# Fitting an antibody to an acidic site on a DNA primase/polymerase

Exposed carboxylates are awkward to cover, because a binder that displaces their water must offer polar partners in return. The site considered here, on a DNA primase/polymerase bifunctional N-terminal domain-containing protein from Actinomycetes, mixes such groups with nonpolar side chains, largely on loops.

Target sequence: MLKSLPRWVRAVGKRPIMCDGSPASSTDPDTWASYPEVMRSKAGDGYGIMLGDGLACWDFDHVDLTSPPAKALELLPDAIYAEVSSSGHGLHVFVESSESSFRRAGVEFYSRSRFIRMTGRRWPK

Starting antibody Fv: VH: QVQLVQSGAEVKKPGSSVKVSCKASGGTFSKYAIHWVRQAPGQGLEWIGRIYPESGYTNYNQKFKGRATITADKSTSTAYMELSSLRSEDTAVYYCARGGPGSQSLLAYWGQGTLVTVSS VL: QIQLTQSPSSLSASVGDRVTITCSASSSSNDFYWYQQKPGKAPKAWIYYVSKLESGVPSRFSGSGSGTDYTLTISSLQPEDFATYYCQQSRLYTSTFGGGTKVEIK

All structures and binding effects described here are computed, and none is measured. Numbering is sequential along each chain. Antibody residues are labelled heavy or light, and all others belong to the target. Each variant is made from, and compared with, the working design, meaning the best one so far.

## Heavy CDR2 and the light-chain contacts

Heavy Y52V shortens a tyrosine that rests against target L5 and P6. Predicted binding is far weaker. The variant has no reliable pose, so its contacts cannot be read, but valine probably lacks the reach and broad face with which the ring covers this nonpolar patch.

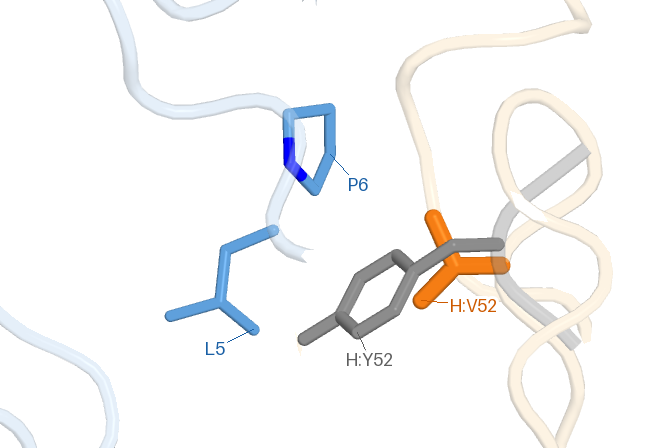
Heavy Y52V beside target L5 and P6, with the old side chain gray, the new one orange and target residues blue. Only one of the repeated predictions is pictured each time, with dashes for its possible hydrogen bonds; the text goes by what most predictions agree on, which may be fewer bonds.

Light L92K puts a positive charge on a CDR3 position that lies against target E96 and hydrogen-bonds to it through the antibody backbone. The change is predicted to be neutral, and leucine stays. Lysine preserves both interactions without forming a salt bridge, while heavy Y52 loses touch with L5 and heavy P101 with P29. A backbone bond can survive a side-chain swap, which may explain the tolerance.

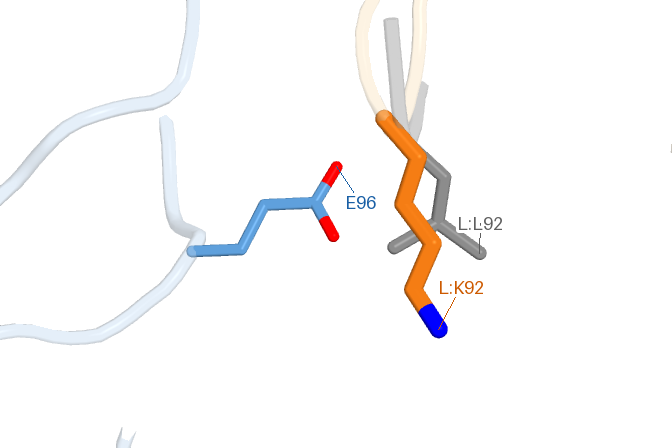
Light L92K beside target E96.

In light CDR1, D31Y replaces an aspartate that hydrogen-bonds to target S98. Computed binding goes down sharply, and the antibody cannot be placed with confidence. Loss of the short polar link, the bulk of the ring, or both could be responsible.

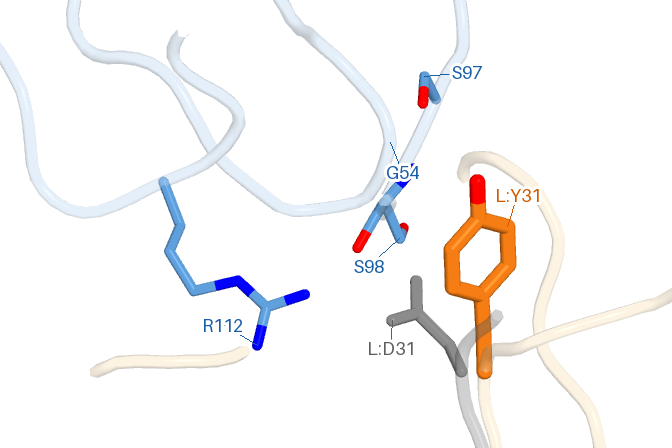
Light D31Y laid onto the earlier design's pose, with target G54, S97, S98 and R112.

## Heavy CDR3

Heavy G100N adds a side chain to a glycine that has no consistent contact with the target. This is predicted to be strongly deleterious. No dependable pose emerges, and direct contacts do not explain the loss. The loop may need glycine's small size or its unusual backbone angles.

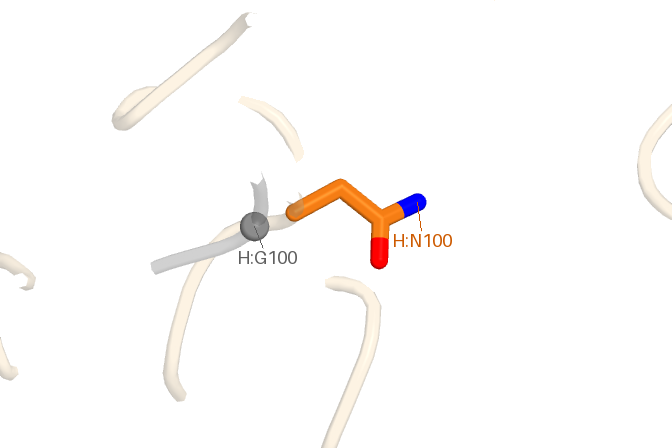
Heavy G100N, with no target residue close enough to be drawn.

Heavy Q104Y alters a glutamine that leans on target D53 and offers it a backbone hydrogen bond. Predicted binding is much weaker. Tyrosine leaves D53 to lie against P6, P29 and W32, hydrogen-bonding to the P6 backbone. Other contacts shift too: heavy K31 and light L92 gain bonds to the target backbone, but heavy T28 loses its bond to D30, and packing is lost between heavy K31 and W32 and between heavy P101 and P29. The large ring apparently finds its new seat at the expense of a better overall arrangement.

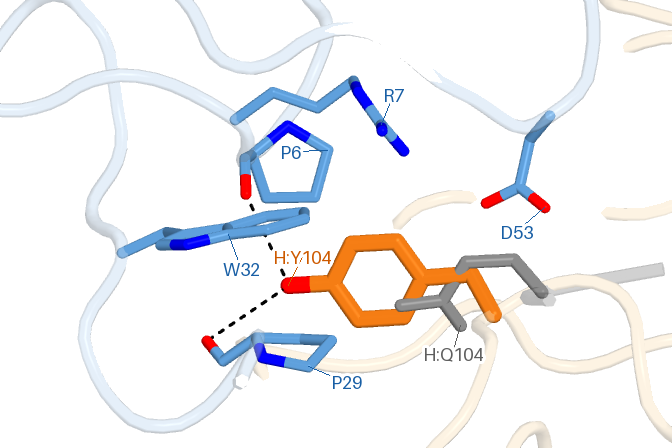
Heavy Q104Y among target P6, R7, P29, W32 and D53.

## The CDR1 loops and heavy CDR2

Heavy Y32T removes a CDR1 ring that covers target P29 and D30 and hydrogen-bonds to D30. Computed binding goes down. Threonine only grazes D30, and heavy P101 slips off P29. New contacts elsewhere, including heavy T28 against D30, seem unable to replace the tyrosine's hold on this short helix.

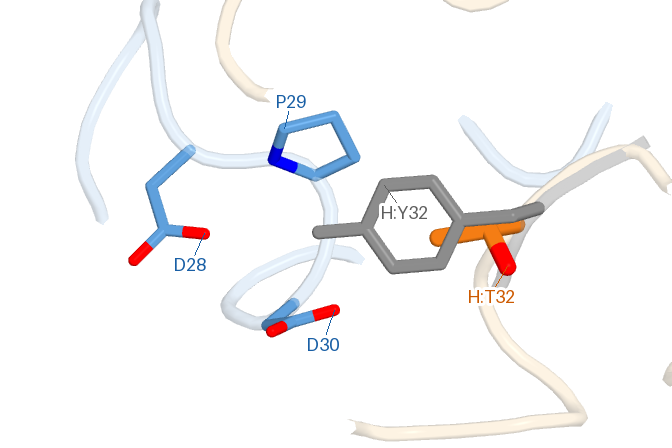
Heavy Y32T beside target D28, P29 and D30.

Light N30T exchanges an asparagine lying against target S98 for another small polar residue. Predicted binding is stronger, and the variant becomes the working design. Threonine stays against S98 and adds a hydrogen bond to its backbone, a plausible source of the gain. Elsewhere, light R91 settles against E96, while heavy P101 loosens from P29.

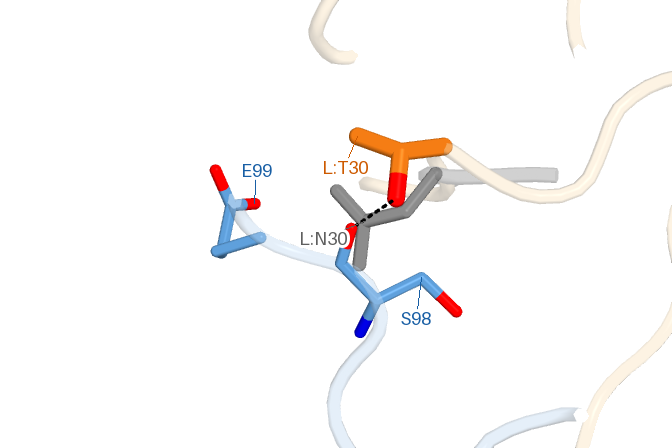
Light N30T beside target S98 and E99.

Heavy Y32V places a small nonpolar residue where tyrosine still covers target P29 and bonds to D30. The change is predicted to be highly deleterious, and the pose is uncertain. Since threonine is also unfavorable here, the position probably needs the ring's reach. Valine additionally lacks a hydroxyl, which may make it the poorer neighbor for a carboxylate.

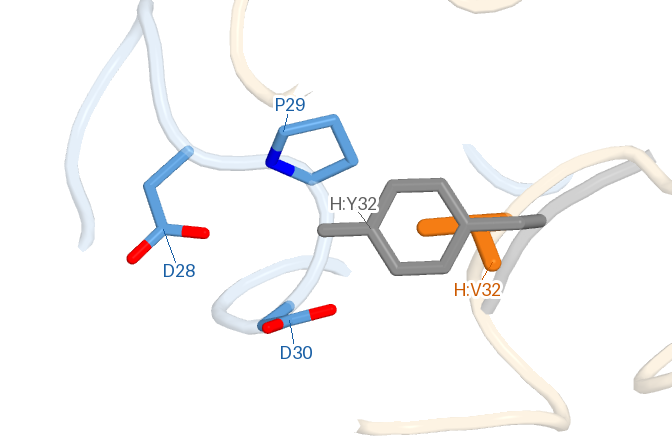
Heavy Y32V beside target D28, P29 and D30.

Heavy Y52D substitutes an acid for the CDR2 tyrosine, which in the working design rests on target P6. Computed binding goes down steeply, leaving no trustworthy pose. As with valine, loss of the ring is the likely cause, perhaps compounded by bringing negative charge toward an acidic surface.

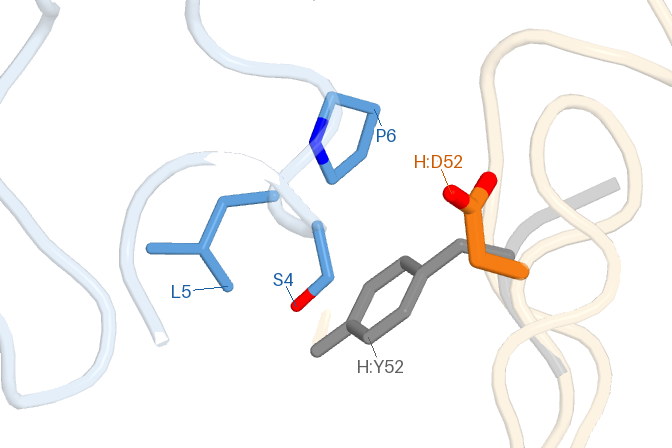
Heavy Y52D beside target S4, L5 and P6.

## Heavy CDR3 and the target aspartates

Heavy P101K introduces a long, positively charged side chain where proline only brushes target T27 and P29. The change is predicted to be beneficial and joins light N30T in the working design. Lysine lies against D28 and forms a salt bridge with it. The gain probably comes from reaching a carboxylate that proline leaves unengaged.

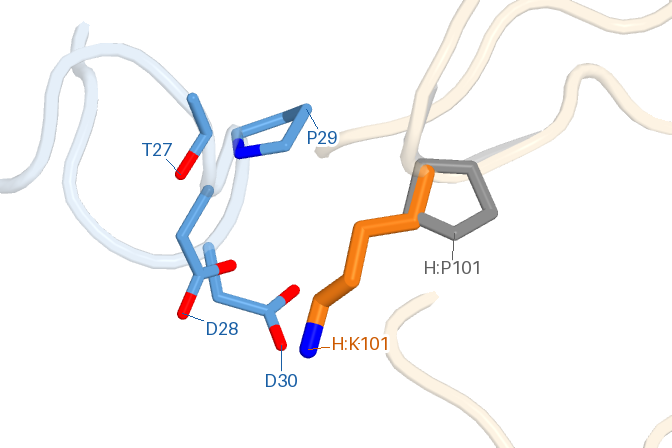
Heavy P101K beside target T27, D28, P29 and D30.

Heavy S103I swaps a serine that hydrogen-bonds to target D53 for a branched hydrocarbon. Predicted binding is far weaker. Isoleucine makes scant contact with D53, which instead bonds to heavy Y52 and heavy S105, and light L92 loses contact with L55. These shifts suggest that nonpolar bulk is hard to accommodate beside this aspartate.

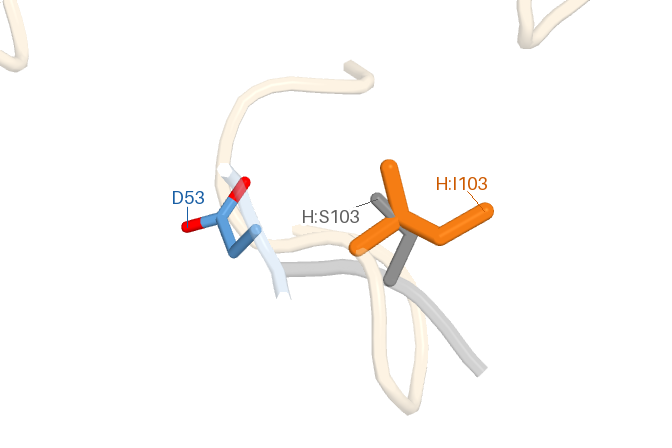
Heavy S103I beside target D53.

## The target's N-terminal patch and the CDR3 loops

Heavy Y57F removes the hydroxyl from a CDR2 ring that sits against target S4 and L5. Computed binding is essentially unchanged, so tyrosine is retained. Phenylalanine makes the same contacts, implying that the hydroxyl contributes little.

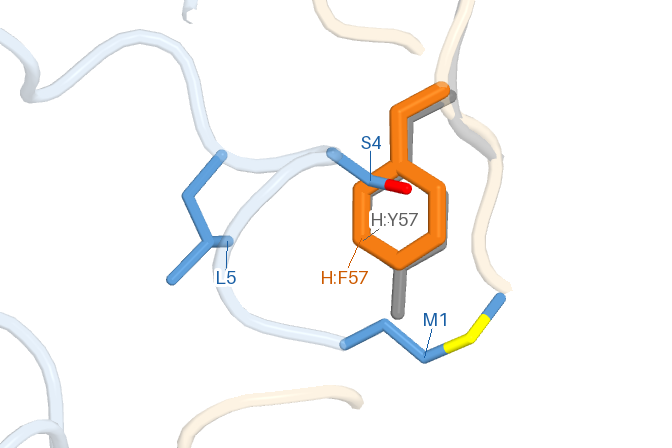
Heavy Y57F beside target M1, S4 and L5.

Light R91S trims a CDR3 arginine that lies against target E96. Computed binding goes up, and the change is carried forward. Serine has only glancing contact with D53 and E96, but the heavy chain engages more fully: heavy Y52 meets L5, heavy S55 rests on S4, and heavy K101 adds a salt bridge to D30. The arginine has no salt bridge with E96 to lose, and removing its bulk may let the antibody seat better.

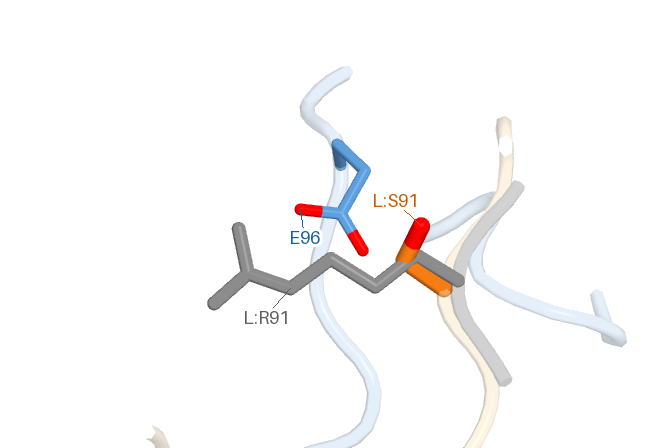
Light R91S beside target E96.

Heavy Q104H installs an imidazole at the position that leans on target D53 and bonds to it through the backbone. The effect is predicted to be neutral, and glutamine stays. Histidine keeps both interactions. Unlike tyrosine, this smaller polar ring seems to fit without drawing the residue away from D53.

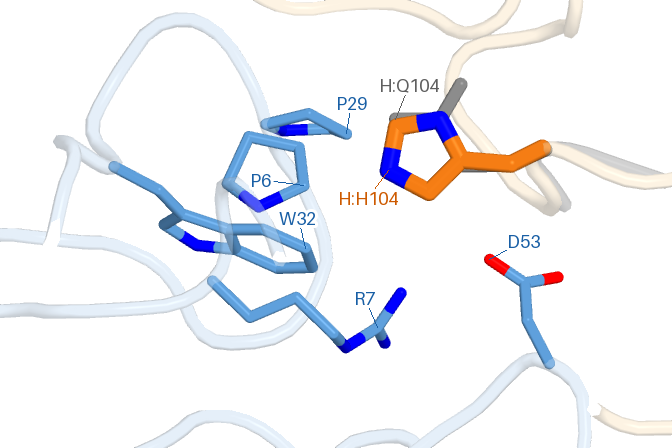
Heavy Q104H among target P6, R7, P29, W32 and D53.

Heavy S103A deletes the hydroxyl that hydrogen-bonds to target D53. Predicted binding is about the same, and the working design keeps serine. Alanine scarcely reaches D53, but the backbone of heavy S105 now bonds to it, possibly compensating. The serine's bond thus looks dispensable, which points to size or branching as the trouble with isoleucine.

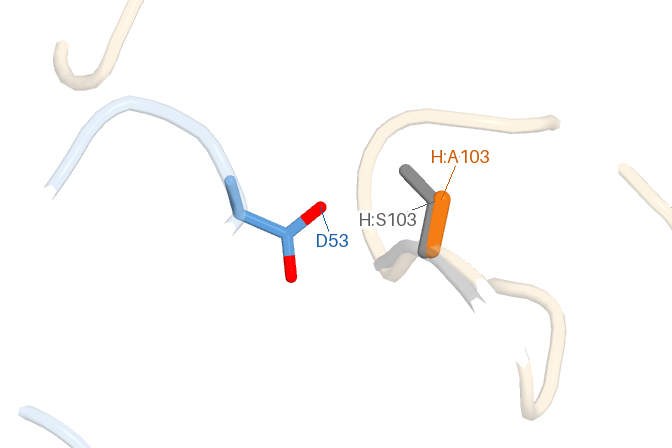
Heavy S103A beside target D53.

## The whole interface

The best design combines light N30T, heavy P101K and light R91S. Its predicted binding is far stronger than that of the starting antibody, and its interface is modelled with confidence.

Final sequence: VH: QVQLVQSGAEVKKPGSSVKVSCKASGGTFSKYAIHWVRQAPGQGLEWIGRIYPESGYTNYNQKFKGRATITADKSTSTAYMELSSLRSEDTAVYYCARGGKGSQSLLAYWGQGTLVTVSS VL: QIQLTQSPSSLSASVGDRVTITCSASSSSTDFYWYQQKPGKAPKAWIYYVSKLESGVPSRFSGSGSGTDYTLTISSLQPEDFATYYCQQSSLYTSTFGGGTKVEIK

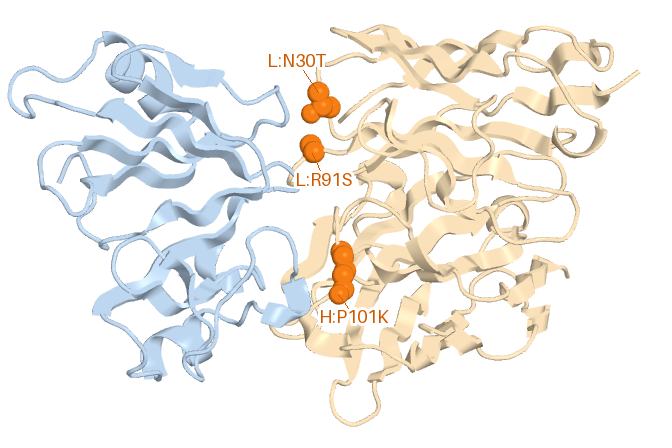
The final complex, with the target pale blue, the antibody pale orange and side chains that differ from the start as orange spheres.

The predictions favor aromatic cover for the target's exposed prolines, with heavy Y32 over P29 and D30 and heavy Y52 over L5 and P6. At heavy 57, either tyrosine or phenylalanine serves against S4 and L5. They favor positive charge where it forms salt bridges, as heavy K101 does with D28 and D30. Mere proximity to an acid appears insufficient: near target E96, lysine offers no advantage over leucine at light 92, and serine is preferred to arginine at light 91.

Around target S98, the preferred partners are short hydrogen-bonding residues, light T30 and light D31, the latter also pairing with target R112 in the final model. Beside target D53, the predictions favor a small residue at heavy 103, and glutamine or histidine at heavy 104 with its backbone bond intact. They argue against shortening heavy Y32 or heavy Y52, replacing heavy G100 with asparagine, or introducing isoleucine at heavy 103 or tyrosine at heavy 104 or light 31.